Student: The target is a RidA family protein from Rhodobacterales.

Target sequence: MVNSIYSKNLPTHENPIPHAAKVNNLIMSSAISGKDKNTGLYSPEKESQIKIAFKYFRELLASCNCSPQDVIKIDMFFQDKNDRTLVNKFWEETYPNINLRPARHSHQSALPKGCIFQITFTALKKD

Starting binder: QQQQDDDDDDDDYAGMKGMTKRERVLKALANFQQRLKNGEVNTADDWDELRIHLQLLAAVDAEQ

In silico complex, binder last:
Amino acid sequence: MVNSIYSKNLPTHENPIPHAAKVNNLIMSSAISGKDKNTGLYSPEKESQIKIAFKYFRELLASCNCSPQDVIKIDMFFQDKNDRTLVNKFWEETYPNINLRPARHSHQSALPKGCIFQITFTALKKD
Amino acid sequence: QQQQDDDDDDDDYAGMKGMTKRERVLKALANFQQRLKNGEVNTADDWDELRIHLQLLAAVDAEQ
Repeated sequence: MVNSIYSKNLPTHENPIPHAAKVNNLIMSSAISGKDKNTGLYSPEKESQIKIAFKYFRELLASCNCSPQDVIKIDMFFQDKNDRTLVNKFWEETYPNINLRPARHSHQSALPKGCIFQITFTALKKD
Repeated sequence: QQQQDDDDDDDDYAGMKGMTKRERVLKALANFQQRLKNGEVNTADDWDELRIHLQLLAAVDAEQ
């Protein structure tokens, strides 16, 4: 039976969707973007959007009673796929041990106006 | 008839319906100022919020 997870620490979705869904220990997120929670606007600076998206990534995992170590796959969506190298600083801060990194796949996608970057993750919670 | 570009930001966000982008940013800055006065600005993330809001204000003002 699916359980929906809503986090007060993330921007609300405009569509009627949760921030993540859980079945047993399997968790999959909806899109996580760098939208500023306080204004609903996207920073014009790409690095700022990516930093914010990684902050929300961590906060949503915490709302799921998980950590980055429980993540097995991250899908990344770029308005311009050439921006994927901008992620590596935040990626390496999150996953400093090369042997403990989840799978990562970058996609070029049509994103909402002003949005340059989104993440979805799949996690398997240990208990 | 002009085709509307869909913009998730321009209609409705978290009870900010009817507010312009500039009004939203100014409200966020006022809230930050109040938090600063209350001693509630303590982390690097808090200061990053201010930086983001100043970036947004500059961008909104450039749009005229």

Tutor: Every structure and outcome here is computed rather than measured, so treat each as a plausible guess.

Student: The first step gives the binder alanine in place of Met16, which rests on target Thr39, and methionine in place of Glu49, which grazes target Asn38 and Lys55. Does it gain or lose affinity?

Tutor: It loses predicted affinity against the parent, meaning the best design so far. Ala16 has no steady contact, Met49 only brushes target Asn38, and the binder shifts, loosening its Tyr13. Alanine may be too short to anchor the loop, though either mutation could be responsible.

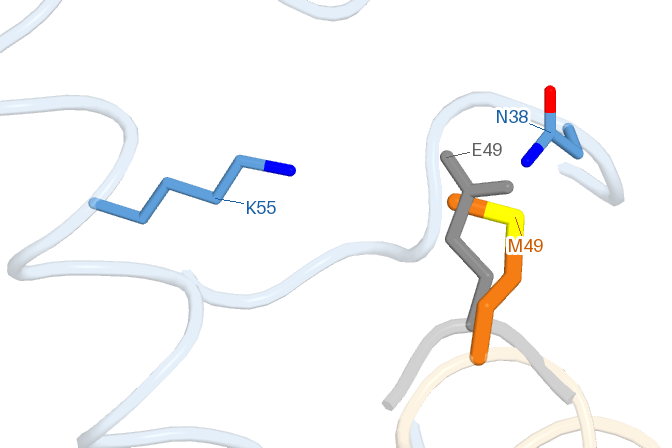
Methionine in place of Glu49 near target Asn38 and Lys55, with the old side chain gray, the new one orange and target residues blue. Only one of the repeated predictions is pictured each time, with dashes for its possible hydrogen bonds; the description keeps to bonds found in a majority of the models.

Student: Next come serine in place of Asp8, which lies against the like-charged target Glu14, and arginine in place of Val25, which skims target Thr39 and Leu41. Do they disrupt association?

Tutor: Yes, severely, in the prediction. No reliable pose emerges, so contacts cannot explain the loss.

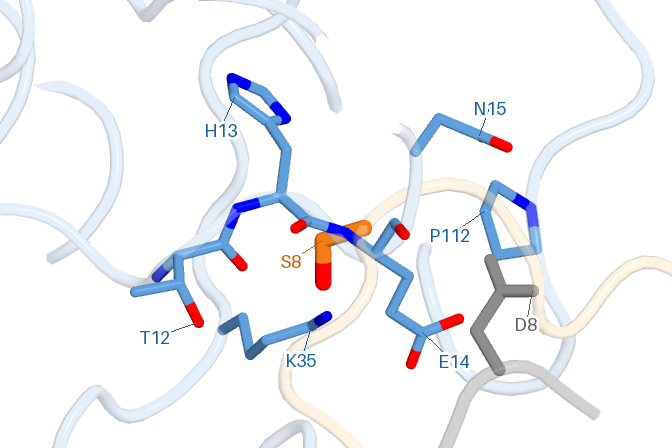
Serine in place of Asp8, overlaid on the parent's pose near target Glu14, Lys35 and Pro112.

Student: Binder Arg24 hydrogen-bonds to the backbone of target Thr39. Which direction does binding move with aspartate in place of both Arg24 and the lightly engaged Glu49?

Tutor: Predicted binding moves sharply downward, and the binder's placement becomes uncertain. Aspartate probably cannot replace arginine's reach or its ability to donate a hydrogen bond, but that mutation is not tested alone.

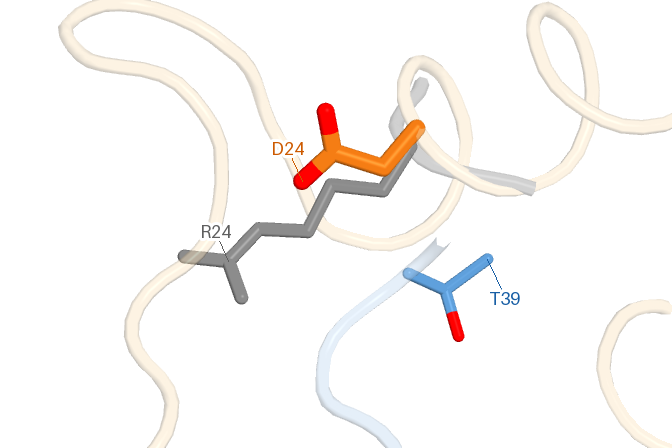
Aspartate in place of Arg24, beside target Thr39.

Student: How would engagement change with glutamine in place of Asp8, by target Glu14, and asparagine in place of Leu56, which sits against target Asp36 and Leu41?

Tutor: Modelled engagement weakens greatly, with no dependable pose. One possible cause is that small, polar asparagine makes a poor partner for the target's hydrophobic Leu41.

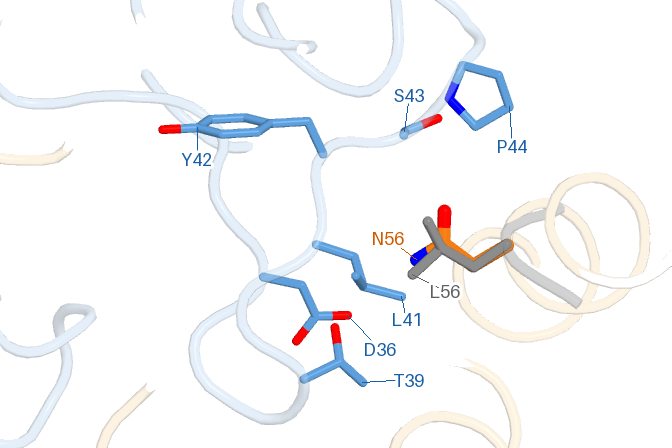
Asparagine in place of Leu56, near target Asp36, Leu41 and Ser43.

Student: Suppose we put arginine in place of Glu49, near target Lys55, and methionine in place of Ile52, which touches the target's Asp36 and Ile52. Is that an upgrade?

Tutor: No, a predicted downgrade. Met52 keeps those partners and adds target Ser43, but binder Gln55 loses its hydrogen bond to that serine. Arg49 also brings positive charge close to target Lys55, so repulsion may contribute.

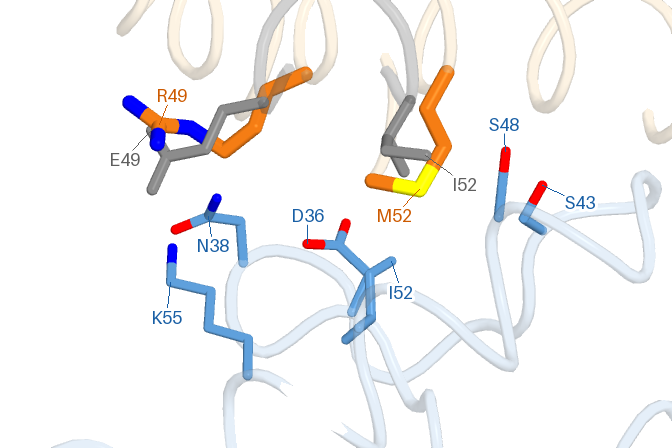
Methionine in place of Ile52 and arginine in place of Glu49, near target Asp36, Ile52 and Lys55.

Student: Is the binder improved by arginine in place of Lys27, which has no regular target contact, and glutamate in place of Gln55, which hydrogen-bonds to target Ser43 and Ser48?

Tutor: It appears so in the prediction, and both mutations enter the parent. Glu55 keeps those bonds, Arg27 stays off the target, and binder Glu49 gains a hydrogen bond to target Asn38. A charged carboxylate may accept the serines' hydrogen bonds better than an amide does, although the gain belongs to the pair.

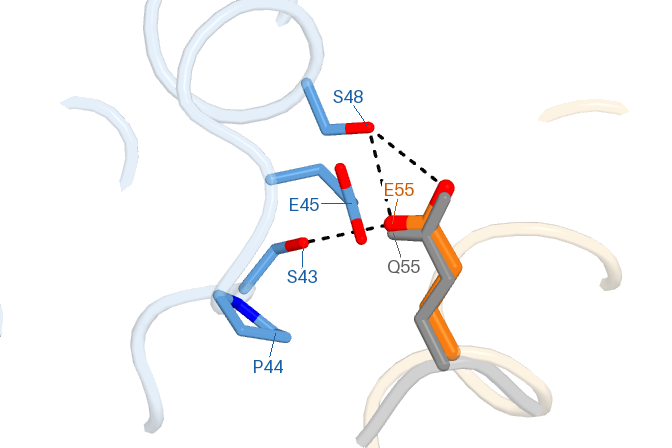
Glutamate in place of Gln55, with target Ser43, Pro44, Glu45 and Ser48.

Student: Now take methionine in place of Asp48, which forms a salt bridge with target Lys51, and arginine in place of the serine-bonding Glu55. Is affinity gained or lost?

Tutor: Computed affinity is lost. Met48 touches target Lys51 without pairing charges, while Arg55 trades the serine bonds for a salt bridge with target Glu45. The new bridge apparently does not repay those losses.

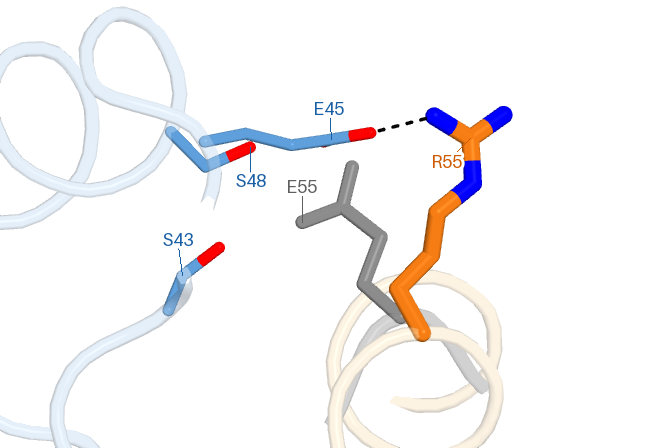
Arginine in place of Glu55, with target Ser43, Glu45 and Ser48.

Student: Binder His53 hydrogen-bonds to target Asp36 and touches Asn38. Is association disrupted by tyrosine in place of His53, plus isoleucine in place of Leu56, against target Asp36 and Leu41?

Tutor: No, association is predicted to improve, and this becomes the parent. Tyr53 lies across target Asp36, Asn38 and Thr39, hydrogen-bonding to Asn38 as binder Glu49 lets go of it. Ile56 keeps leucine's partners and adds target Tyr42 and Ser43. Together they seem to fit this target loop more closely.

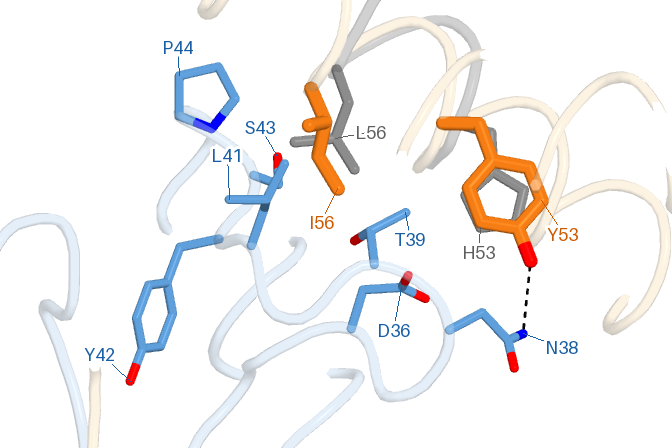
Isoleucine in place of Leu56 and tyrosine in place of His53, near target Asp36, Asn38, Leu41 and Tyr42.

Student: Binder Tyr13 touches target Pro11, Lys35, Thr39 and Gly40, and hydrogen-bonds to the target's Lys37 backbone. Where does binding go with phenylalanine in place of Tyr13 and arginine in place of Glu55, the serines' partner?

Tutor: Downward, by prediction. Phe13 retains some packing but has no hydroxyl for the bond to target Lys37, and Arg55 again leaves the serines for target Glu45. Lost hydrogen bonding at either site could explain it.

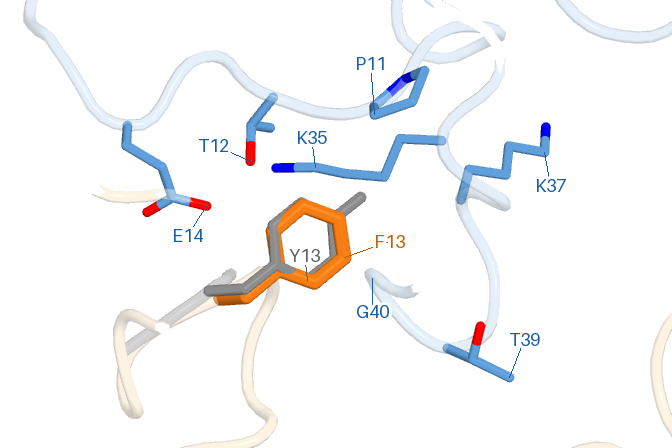
Phenylalanine in place of Tyr13, near target Pro11, Lys35, Lys37 and Gly40.

Student: What happens to engagement with valine in place of Ile56, nestled against target Asp36, Leu41, Tyr42 and Ser43, and leucine in place of Val60, which just reaches target Leu41?

Tutor: It is expected to weaken greatly. Val56 keeps only target Leu41 and Ser43, and Leu60 finds no lasting partner. Valine is branched like isoleucine but a carbon smaller, so it may underfill the site.

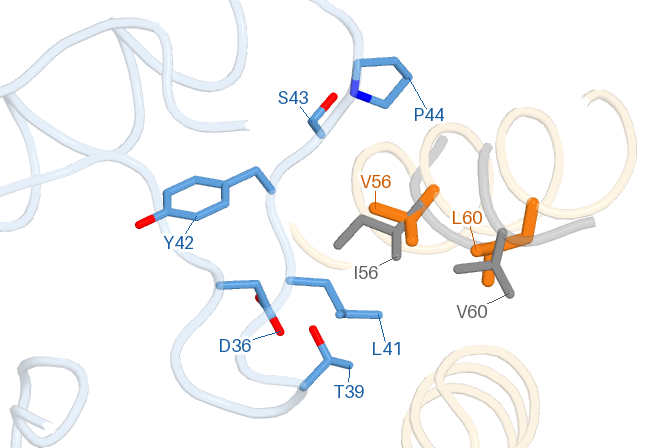
Valine in place of Ile56 and leucine in place of Val60, near target Asp36, Leu41, Tyr42 and Ser43.

Student: Would it be an upgrade to have leucine in place of Ala28, which brushes target Thr39, and leucine in place of Glu55, bonded to target Ser43 and Ser48?

Tutor: No, a large predicted downgrade, with no trustworthy pose to inspect. Leucine's side chain cannot hydrogen-bond to serine, and extra bulk at binder position 28 might crowd the interface.

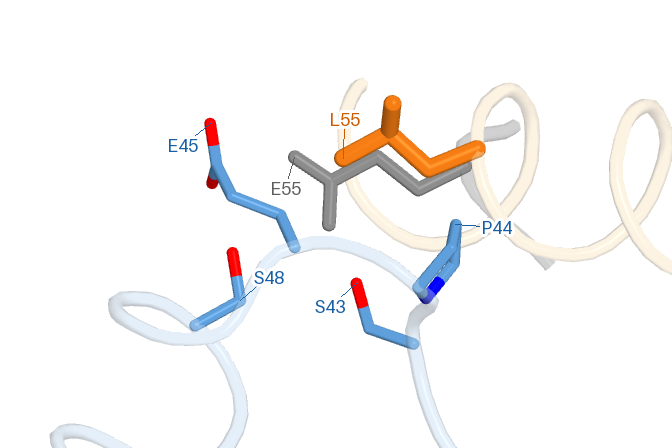
Leucine in place of Glu55, with target Ser43, Pro44, Glu45 and Ser48.

Student: Does the binder improve with alanine in place of Glu55, at those same serines, and methionine in place of Ile56, on the patch around target Leu41?

Tutor: It appears not; modelled binding worsens. Ala55 merely grazes target Pro44 and Glu45, while Met56 keeps most of isoleucine's partners but misses target Tyr42. New salt bridges elsewhere seem unable to offset the lost serine bonds and altered packing.

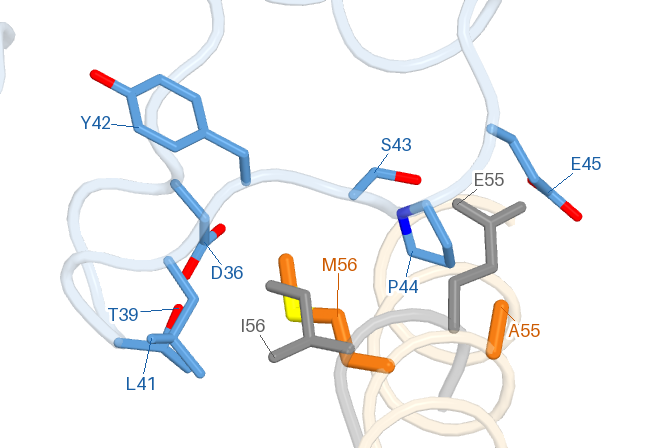
Methionine in place of Ile56 and alanine in place of Glu55, near target Leu41, Tyr42, Ser43 and Glu45.

Student: Consider histidine in place of Tyr13, which bonds to the target's Lys37 backbone, and lysine in place of Glu55, which holds the target serines. Does this variant gain or lose affinity?

Tutor: It is predicted to lose affinity. The pose changes, with His13 settling on target Thr12 and Glu14. The new lysine pairs with target Glu45, as arginine does, again suggesting that this bridge is a poor substitute for the serine bonds.

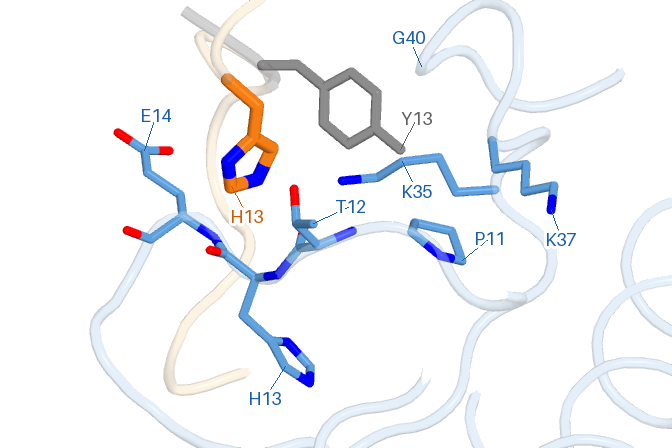
Histidine in place of Tyr13, near target Thr12, Glu14 and Lys37.

Student: Does glutamine in place of both Glu55 and Ile56, at the target's serines and Leu41 patch respectively, disrupt association?

Tutor: Yes, computed association suffers badly. Gln55 still bonds to the serines, while Gln56 hydrogen-bonds to target Asp36 and Thr39 but leaves Leu41, Tyr42 and Ser43. Lost nonpolar packing is the likelier cause, consistent with the earlier asparagine variant.

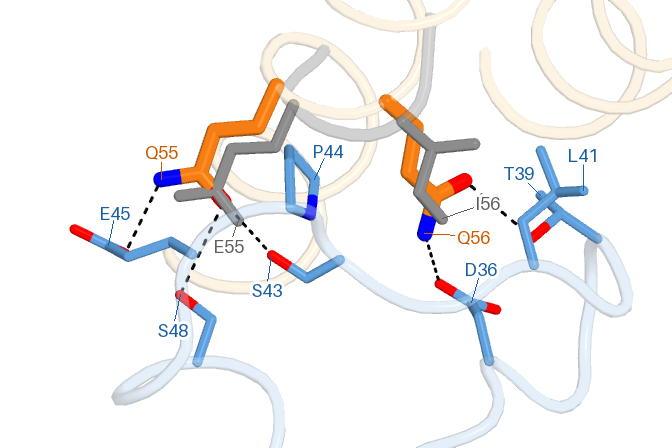
Glutamine in place of both Ile56 and Glu55, near target Asp36, Thr39, Ser43 and Ser48.

Student: Which way does binding move with glutamate in place of Asp9, which touches target Pro112, and phenylalanine in place of Met16, which now only skims target Asn38 and Thr39?

Tutor: Upward in the prediction, so the parent takes both. Phe16 covers target Asn38, Thr39 and Gly40, and Glu9 makes a backbone hydrogen bond with target Glu14. Binder Tyr13 loses its hold on target Pro11 and Lys37, but the broad, rigid ring of Phe16 may help compensate.

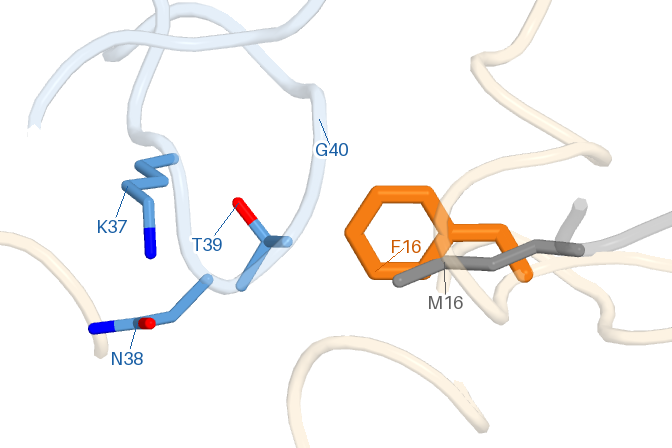
Phenylalanine in place of Met16, with target Lys37, Asn38, Thr39 and Gly40.

Student: How does engagement respond to glutamate in place of Asp8, now in faint contact with target Glu14, and asparagine in place of Asp12, which has no steady target partner?

Tutor: Predicted engagement is about unchanged, and the parent stays. The pose moves, but neither new side chain holds the target, which probably explains the indifference.

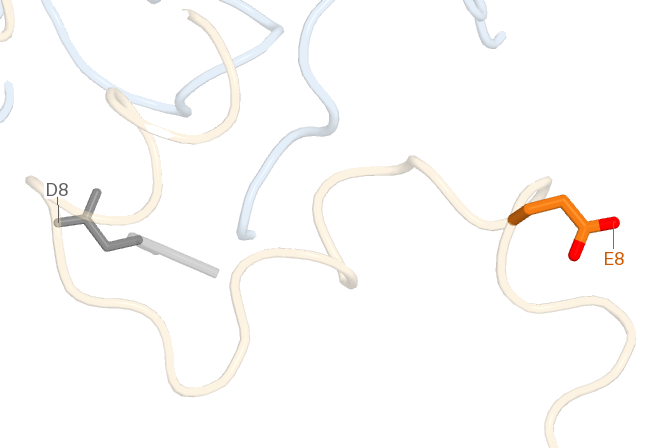
Glutamate in place of Asp8, with the parent overlaid on the new pose and no target residue near enough to draw.

Student: Suppose we use phenylalanine in place of Asp11, salt-bridged to target Lys35, and arginine in place of Phe16, lying over target Asn38 to Gly40. An upgrade?

Tutor: No, a downgrade in modelled binding. Phe11 gives up the bridge and only brushes target His13 and Glu14. Arg16 hydrogen-bonds to the target backbone at Lys37 and Asn38 but leaves Thr39 and Gly40. Either the missing charge pair or the reduced packing could be the cause.

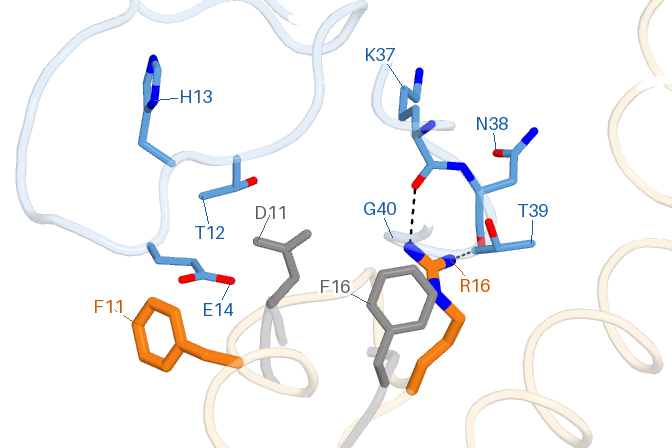
Arginine in place of Phe16 and phenylalanine in place of Asp11, near target His13, Glu14, Lys37 and Asn38.

Student: Is the binder improved by glutamate in place of Asp8, at the fringe of target Glu14, and alanine in place of its own Lys37, which makes no consistent target contact?

Tutor: It appears not; predicted binding hardly changes, and neither mutation is kept. The binder shifts and its Tyr13 meets target Thr12, but neither mutated residue engages, so these substitutions seem peripheral.

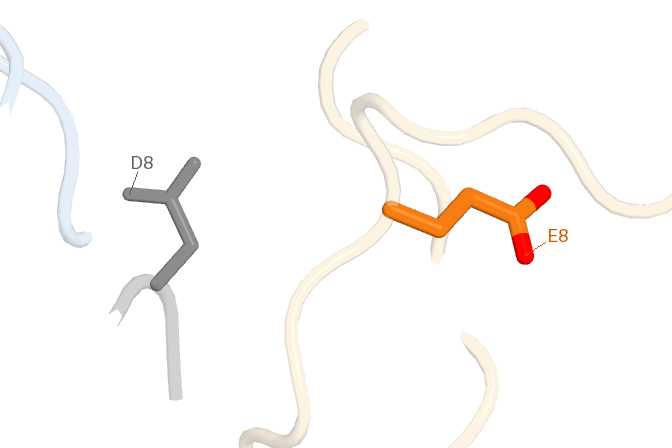
Glutamate in place of Asp8, with the parent superimposed on the new pose and no target residue within drawing range.

Student: Which design is best overall?

Tutor: The one carrying Glu9, Phe16, Arg27, Tyr53, Glu55 and Ile56. It is predicted to bind far better than the start, with a confidently modelled interface.

Final binder: QQQQDDDDEDDDYAGFKGMTKRERVLRALANFQQRLKNGEVNTADDWDELRIYLEILAAVDAEQ

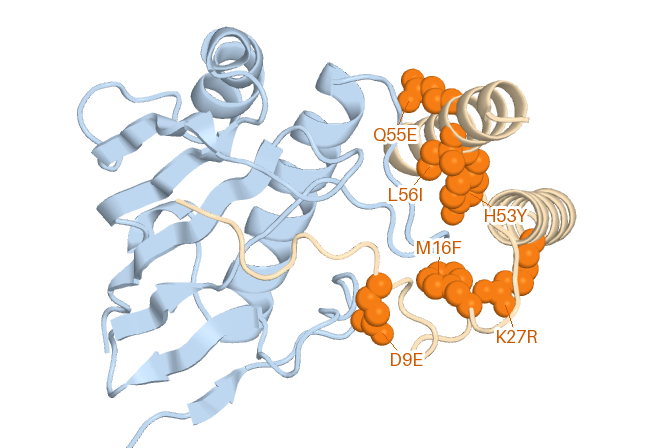
The whole final complex, with the target pale blue, the binder pale orange and side chains that differ from the start as orange spheres.

Student: So what does this target want from a binder?

Tutor: The predictions favor a close fit along the target loop from Asp36 to Glu45, mainly through the binder's second helix. There, they favor a hydrogen-bonding aromatic at 53, glutamate at 55 for target Ser43 and Ser48, and hydrophobic isoleucine at 56 against target Leu41 and Tyr42. The binder's loop adds a phenylalanine ring at 16 over target Asn38 to Gly40. In support, binder Asp11 and Asp48 pair with target Lys35 and Lys51, binder Arg24 rests on target Thr39, and binder Ile52 meets the target's Ile52.

They disfavor positive or nonpolar residues at binder position 55, smaller or polar ones at 56, and alanine or arginine at 16. Because the mutations come in pairs, each preference is an inference, best supported at 55 and 56. Overall, the predictions favor preserving the serine bonds and snug packing over trading them for new polar contacts.